# Shaping a minibinder against a DUF4864 protein

The starting design, a 78-residue minibinder, lay with its first strand paired against a strand of the target, a DUF4864 domain-containing protein from Hyphomicrobiales. All structures and outcomes here are computed predictions, with no experimental test behind them.

Target sequence: MPRLPELRRLALSILLIAPLHAAPARAQEPVEMSQTVIESQIKSFLRGDIEGAYALAAPSIRQIFPTVEKFGAMVRSGYGPVYRPGNYAFGRSRETAGGGVIQEVLIAGPDGQDYTAIYDMERQPDGTMKIRGVSLIRQALPQT

Starting binder: SLLEVYKFLKKYVEEEIAEEIMDFIEEALEKAGDGEYTGPFMKDDIYVNIIIDEDGYLSIWVINKKTKKEYSKRVKVR

In silico complex, binder last:
């Protein structure tokens, strides 16, 4: 069906069908899905939506922290740069066995220091990605 | 010291898991250099989170998800 979007003009059209279900059929690559999930969790933390952030954690994390309150306390106690990030940018990524992803994120922390966050992303049976763990690294760099 | 951390771990986890946690800690120390590290280790029913601060202290938090018991210690390691 050529020019399907243009066929939405309406002279009395015959098979047009449906409106723009905007490009809905593209499969996302695991890295793209992982980055979307990471952005979603960061946005949830920034707006105070700890329940939304908790929903993006992998089942193994939710089993260890079985309530949103316990999850939030853990994040606030050890993960300040992820809980209240400044600017951030995606760095290197790689796919792992089982369809997982390791994603680096360069994050400005609330203390004014730059961190490398390493997200361990787990693919779920339904094909979605969840966050299985985060490591934060700040190497002491020489100042000039 | 790392020996003190290992002795702490052996009180609460099987020796094989304690050795794997020590390998994880040593890798974290290498990645941090003189800086900082925060991150988890998980195996079987054991969850661990460590924080290495810029003063060279390791804070280690161990959760056994089967028993629900938690253990923590803070040790100078560098």
């Amino acid at each position: 069906m050529p020019r399907l979007p243009e066929l939405r003009r309406l002279a009395l059209s015959i098979l047009l069908i449906a409106p723009l279900h905007a490009a809905p059929a593209r499969a996302q690559e695991p890295v793209e899905m992982s980055q979307t999930v990471i952005e979603s969790q960061i946005k949830s933390f920034l707006r105070g939506d700890i329940e939304g952030a908790y929903a993006l954690a992998a089942p193994s994390i939710r089993q260890i922290f079985p309530t949103v309150e316990k999850f939030g306390a853990m994040v606030r106690s050890g993960y300040g740069p992820v809980y209240r990030p400044g600017n951030y940018a995606f760095g290197r990524s790689r796919e792992t066995a089982g369809g997982g992803v390791i994603q680096e994120v360069l994050i400005a922390g609330p203390d004014g220091q730059d961190y490398t966050a390493i997200y361990d992303m787990e693919r779920q049976p339904d094909g979605t990605m969840k966050i299985r763990g985060v490591s934060l690294i700040r190497q002491a760099l020489p100042q000039t | 010291s790392l020996l003190e951390v290992y002795k702490f771990l052996k009180k609460y986890v099987e020796e094989e898991i304690a050795e794997e946690i020590m390998d994880f800690i040593e890798e974290a120390l290498e990645k941090a250099g003189d800086g900082e590290y925060t991150g988890p280790f998980m195996k079987d029913d054991i969850y661990v989170n460590i924080i290495i601060d810029e003063d060279g202290y390791l804070s280690i938090w161990v959760i056994n998800k089967k028993t629900k018991k938690e253990y923590s210690k803070r040790v100078k390691v560098r």

Binder Glu36 and Thr38 made backbone hydrogen bonds with target Arg138 and Leu136. Further across the sheet, binder Met42, Tyr47, Trp61 and Ile63 covered a hydrophobic patch formed by target Ile61, Ile64, Phe65 and Met74. Each round edited the binder and was compared with the working design, the best one up to that point.

## The paired strand and its surroundings

Round 1 changed glutamate 36 to alanine and tyrosine 37 to threonine, both in the first strand, and came out far behind in the prediction. Glu36 had formed a salt bridge with target Arg138 and a hydrogen bond with Tyr115, while Tyr37 had rested on target Ser135 and Ile137. The variant could not be placed reliably, perhaps because the smaller side chains gave up that support.

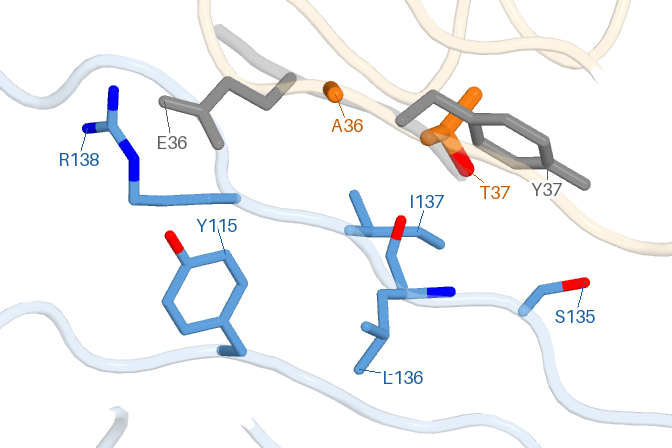
Glutamate 36 to alanine and tyrosine 37 to threonine, overlaid on the earlier pose near target Tyr115, Ile137 and Arg138, with old side chains gray, new ones orange and target residues blue. The close-ups each come from a single predicted structure, whose polar contacts are dashed; the text counts only contacts that most of the models share.

Round 2 combined glycine 35 to phenylalanine, in the loop before that strand, with tryptophan 61 to phenylalanine in the third strand. It was predicted to weaken binding greatly, and no dependable arrangement emerged. Gly35 had only grazed target residues 138 to 140, whereas Trp61 had lain against target Phe65 and Met74.

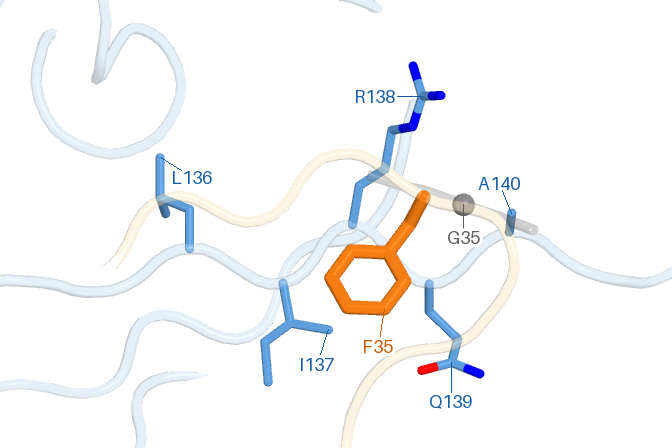
Glycine 35 to phenylalanine beside target Arg138, Gln139 and Ala140.

In round 3, glycine 35 to phenylalanine returned with glutamate 36 to valine, and the pair came out far behind in the prediction. Placement was again uncertain. Valine cannot form the salt bridge to target Arg138, and the loop may need the backbone freedom of glycine.

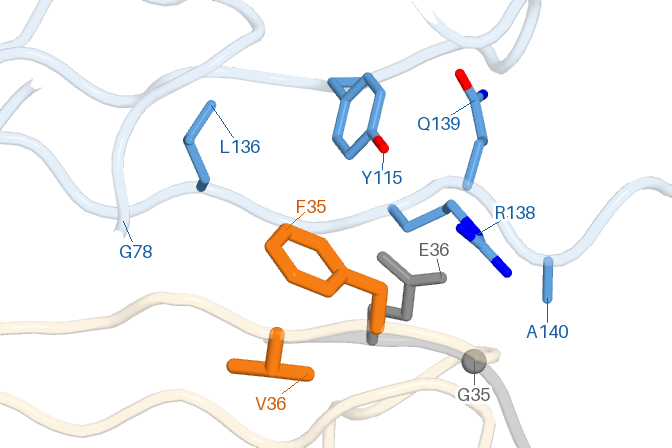
Glutamate 36 to valine and glycine 35 to phenylalanine near target Tyr115 and Arg138.

## The second helix and the face of the sheet

Round 4 changed alanine 32 to isoleucine in the second helix, isoleucine 63 to tyrosine in the third strand and lysine 65 to tryptophan in the following loop. Predicted binding weakened sharply. Ala32 had skimmed target residues 137 to 140, Ile63 had touched target Ile64 and Phe65, and Lys65 had met target Gln63. Crowding is plausible, but no reliable structure showed it.

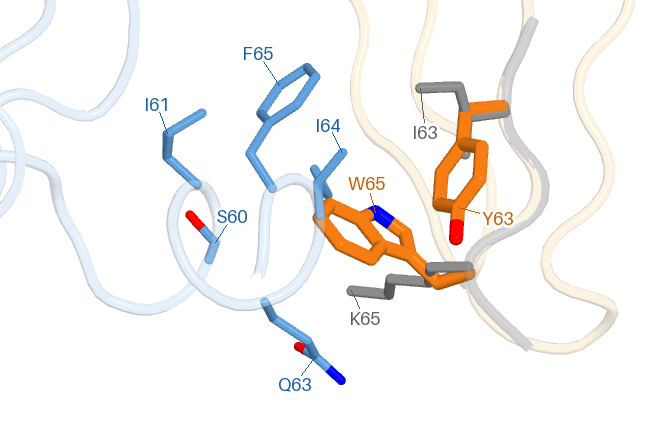
Lysine 65 to tryptophan and isoleucine 63 to tyrosine, overlaid near target Gln63, Ile64 and Phe65.

Round 5 paired lysine 31 to isoleucine, in the second helix, with tryptophan 61 to phenylalanine, and came out ahead in the prediction. Ile31 kept lysine's contact with target Ile137 and its backbone hydrogen bond to Gln139, and a nonpolar side chain may suit that neighbour better. Phe61 lost steady contact, while binder Ile51 reached target Gly78. Neither edit could be credited alone, and both entered the working design. In hindsight, Phe35 became the likelier problem in round 2.

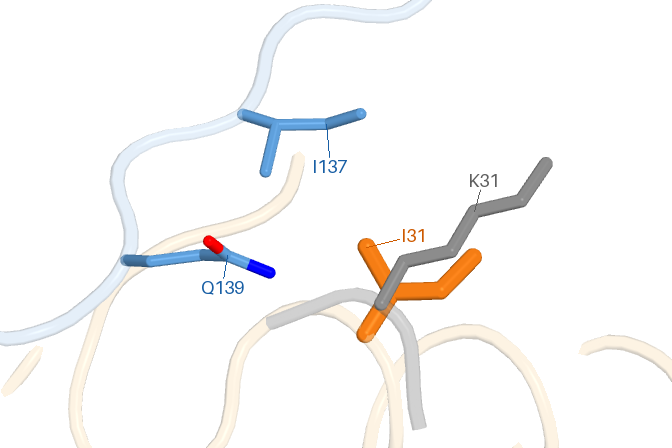
Lysine 31 to isoleucine beside target Ile137 and Gln139.

Alanine 32 to glutamine and tyrosine 37 to alanine, in round 6, were predicted to weaken binding greatly. The complex was left unresolved. Alanine could supply neither Tyr37's hydrogen bond to target Ser135 nor its broad cover of Ile137, and glutamine may have been too large for position 32.

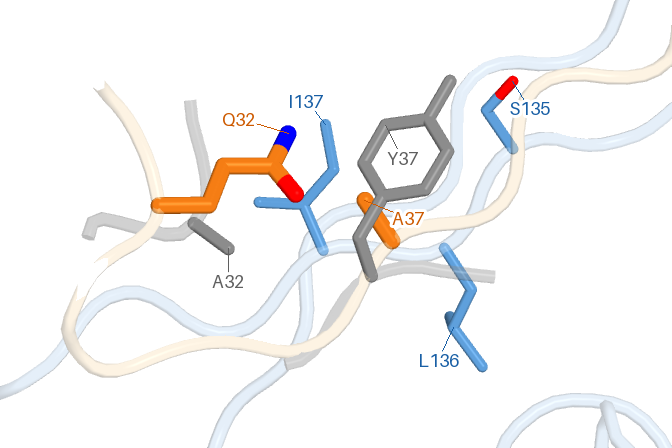
Tyrosine 37 to alanine and alanine 32 to glutamine, overlaid near target Ser135 and Ile137.

Round 7 brought glycine 35 to glutamate, glutamate 36 to tryptophan and, in the second strand, tyrosine 47 to methionine. It fell far behind in the prediction, with no trustworthy placement. The edits removed the loop glycine, the acid paired with target Arg138 and the ring lying on target Ile64 and Phe65; any of these could have mattered.

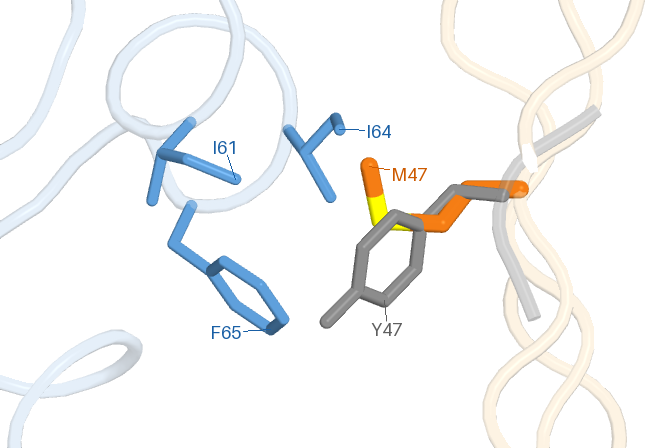
Tyrosine 47 to methionine, overlaid near target Ile61, Ile64 and Phe65.

Round 8 changed glutamate 36 to glycine, isoleucine 51 to threonine in the second strand, and isoleucine 63 to glutamine. A large weakening of binding was predicted. Gly36 retained the backbone pairing with target Arg138 but lost the salt bridge, and Thr51 let go of target Gly78. Gln63 traded nonpolar contact with target Ile64 and Phe65 for a hydrogen bond to Ile64's backbone. Strand pairing apparently could not make up for the lost side-chain contacts.

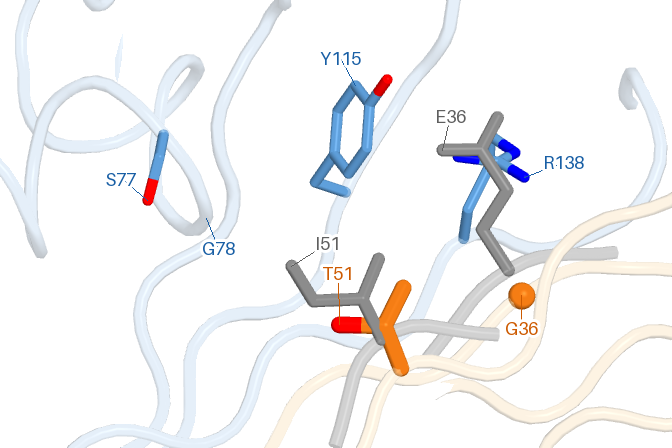
Glutamate 36 to glycine and isoleucine 51 to threonine near target Gly78, Tyr115 and Arg138.

With isoleucine 31 to proline and isoleucine 63 to lysine, round 9 came out far behind in the prediction. No convincing complex formed in the model. Proline may have distorted the helix where it met target Ile137 and Gln139, and lysine put a charge where isoleucine had covered target Ile64 and Phe65.

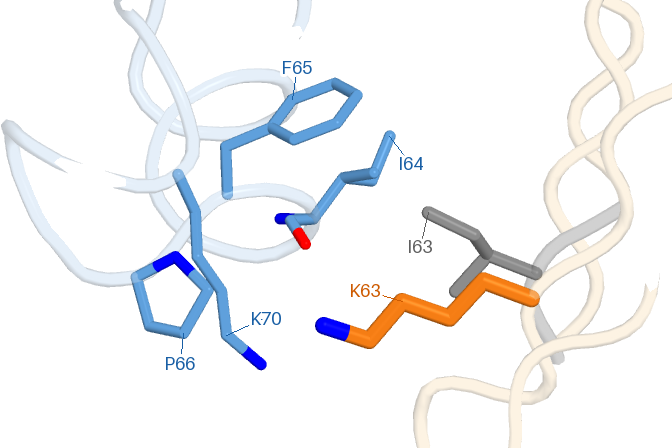
Isoleucine 63 to lysine, overlaid near target Ile64, Phe65 and Lys70.

## Around the target's helices

Round 10 changed tyrosine 47 to isoleucine, isoleucine 51 to glutamine and isoleucine 63 to tryptophan, and was predicted to weaken binding greatly. Ile47 kept target Ile64 but lost Phe65, and binder Tyr37 lost its hydrogen bond to target Ser135. Yet Gln51 gained one to target Ser77, and Trp63 extended to target Met74. The contacts did not readily explain so large a drop.

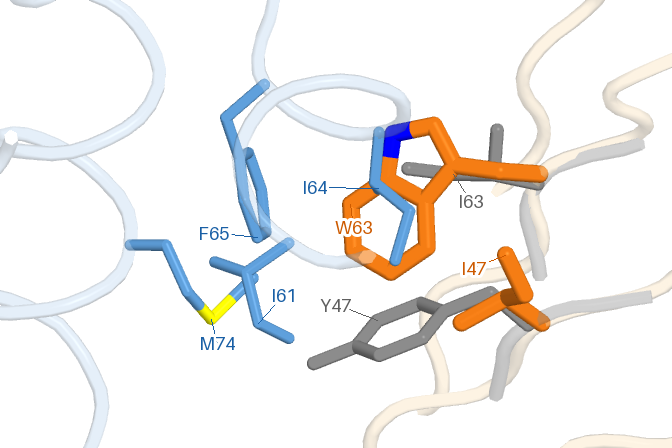
Isoleucine 63 to tryptophan and tyrosine 47 to isoleucine near target Ile64, Phe65 and Met74.

Round 11 introduced methionine 42 to tyrosine, in the first strand, and isoleucine 63 to phenylalanine. Together they were predicted to strengthen binding, and both were kept. Met42 had by then been only brushing the target, whereas Tyr42 hydrogen-bonded to the backbone of target Arg132. Phe63 held target Ile64 but not Phe65. Binder Ala32 and Asp34 also gained backbone hydrogen bonds with target Ala140, so the benefit may have been spread across the interface.

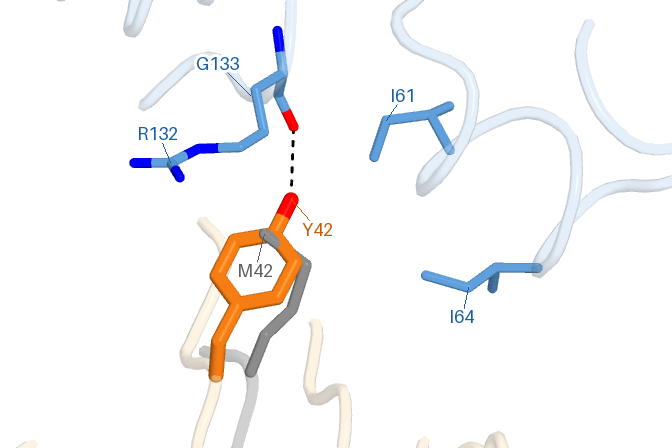
Methionine 42 to tyrosine near target Ile64, Arg132 and Gly133.

Lysine 43 to valine, in the first strand, and lysine 65 to phenylalanine left round 12 about level in the prediction. Position 43 had no lasting contact in either form. Phe65 spread over target Ser60, Gln63 and Ile64, where lysine had been touching just Ile64. The wider coverage brought no clear gain, and the working design stayed as it was.

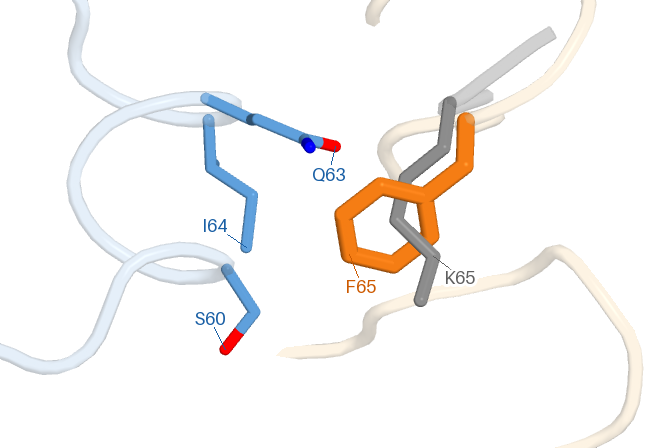
Lysine 65 to phenylalanine against target Ser60, Gln63 and Ile64.

## Across the first and second strands

Round 13, tyrosine 37 to phenylalanine with isoleucine 51 to tryptophan, came out behind in the prediction. Phe37 kept target Ile137 and added Leu10 and Ser135, but Trp51 only skirted target Ser77 and Gly78, where isoleucine had sat closely. The large ring may have fitted poorly, though the missing hydroxyl at 37 could also have contributed.

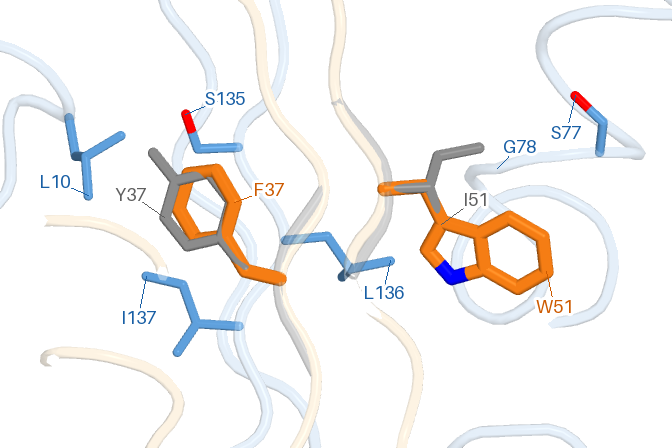
Tyrosine 37 to phenylalanine and isoleucine 51 to tryptophan near target Leu10, Gly78 and Ile137, with the old binder overlaid.

Round 14 changed aspartate 34 to asparagine, in the loop, and aspartate 53 to arginine, in the second strand. Predicted binding was essentially unchanged, and neither edit was retained. Asn34 kept the backbone bond to target Ala140 but stopped resting on Ala140 and Pro142. Arg53 made a new hydrogen bond to target Ser77's backbone, while binder Glu36 lost its salt bridge. Gains and losses may have cancelled.

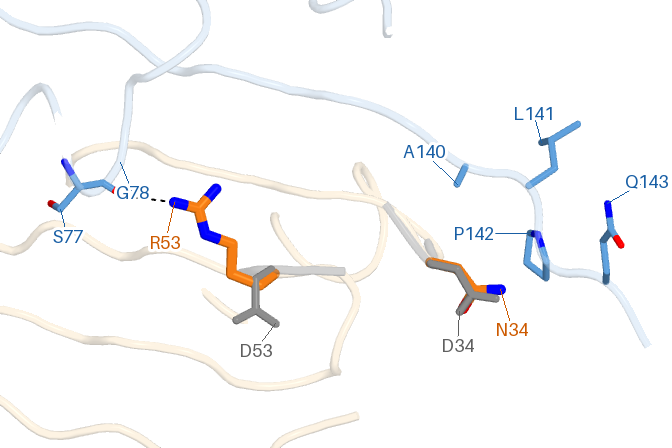
Aspartate 34 to asparagine and aspartate 53 to arginine near target Ser77, Ala140 and Pro142.

In round 15, isoleucine 31 to lysine and threonine 38 to leucine, in the first strand, were predicted to weaken binding severely. The variant had no settled position. Since the starting design had tolerated Lys31, suspicion fell on leucine, which is bulkier and lacks the hydroxyl that could bond Thr38 to target Gly78's backbone.

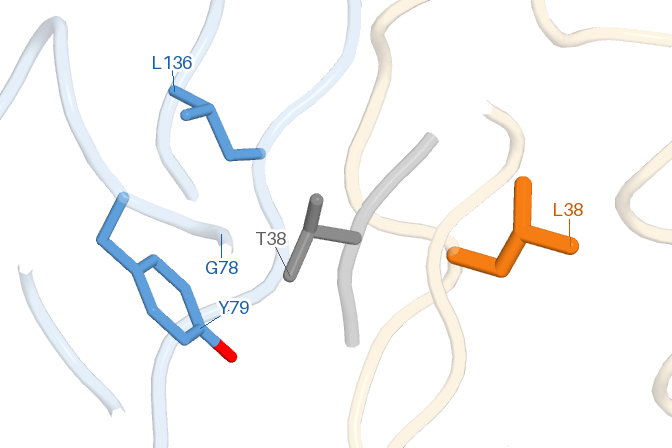
Threonine 38 to leucine, overlaid near target Gly78, Tyr79 and Leu136.

Round 16 joined phenylalanine 41 to leucine in the first strand, asparagine 49 to leucine in the second, and lysine 65 to phenylalanine. The trio came out ahead in the prediction and became the working design. Leu49 exchanged a hydrogen bond to target Tyr79 for nonpolar contact with Tyr79 and Met74. Phe65 again covered target Ser60, Gln63 and Ile64, and binder Tyr42 hydrogen-bonded to target Ser60. Those last contacts had appeared in round 12 without benefit, and position 41 made no steady contact, so Leu49 was a plausible but unproven source of the gain.

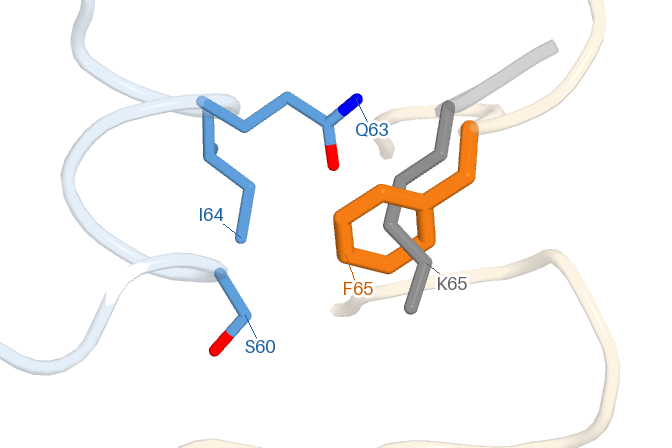
Lysine 65 to phenylalanine beside target Ser60, Gln63 and Ile64.

Round 17 changed aspartate 34 to tryptophan and glycine 35 to aspartate, and landed far behind in the prediction. Asp34 had nestled against target residues 140 to 142 and hydrogen-bonded to the backbones of Ala140 and Gln143. The variant could not be positioned with confidence, as with every other replacement of Gly35.

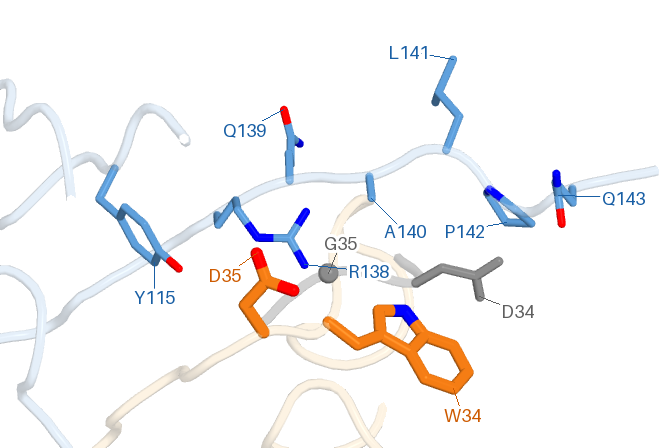
Aspartate 34 to tryptophan and glycine 35 to aspartate, overlaid near target residues 138 to 143.

## The interface as a whole

The best design came from round 16 and carried Ile31, Leu41, Tyr42, Leu49, Phe61, Phe63 and Phe65. It came out far ahead of the start in the prediction, with a confidently modelled interface.

Final binder: SLLEVYKFLKKYVEEEIAEEIMDFIEEALEIAGDGEYTGPLYKDDIYVLIIIDEDGYLSIFVFNFKTKKEYSKRVKVR

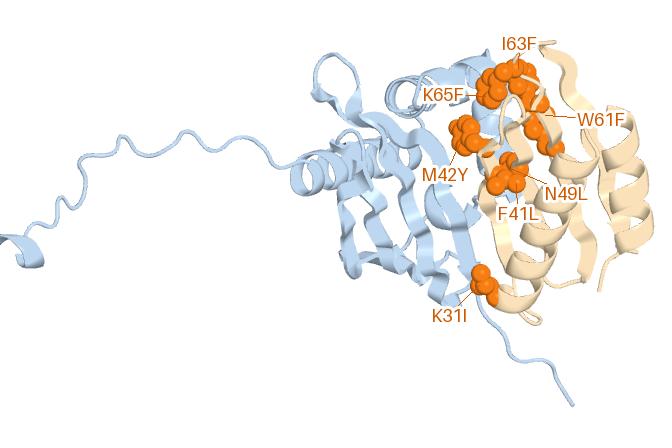
The final complex, with the target pale blue, the binder pale orange and side chains differing from the start as orange spheres.

The predictions favor a binder strand paired with target Leu136 and Arg138, with glutamate at 36 for Arg138 and a small hydroxyl-bearing residue at 38 for Gly78. They favor isoleucine at 31 and tyrosine at 37 over target Ile137, and a compact Ala32, Asp34 and Gly35 beside the target's loop.

Across the sheet, they favor aromatic rings at binder positions 47, 61, 63 and 65 around target Ile64, tyrosine at 42 for target Ser60 and Arg132, and medium aliphatic side chains at 49 and 51 for target Met74, Tyr79 and Gly78. They disfavor replacing Gly35 or Glu36, shrinking Tyr37, enlarging 32 or 38, and putting glutamine or lysine at 63. Because edits always came in groups, these preferences remain inferences.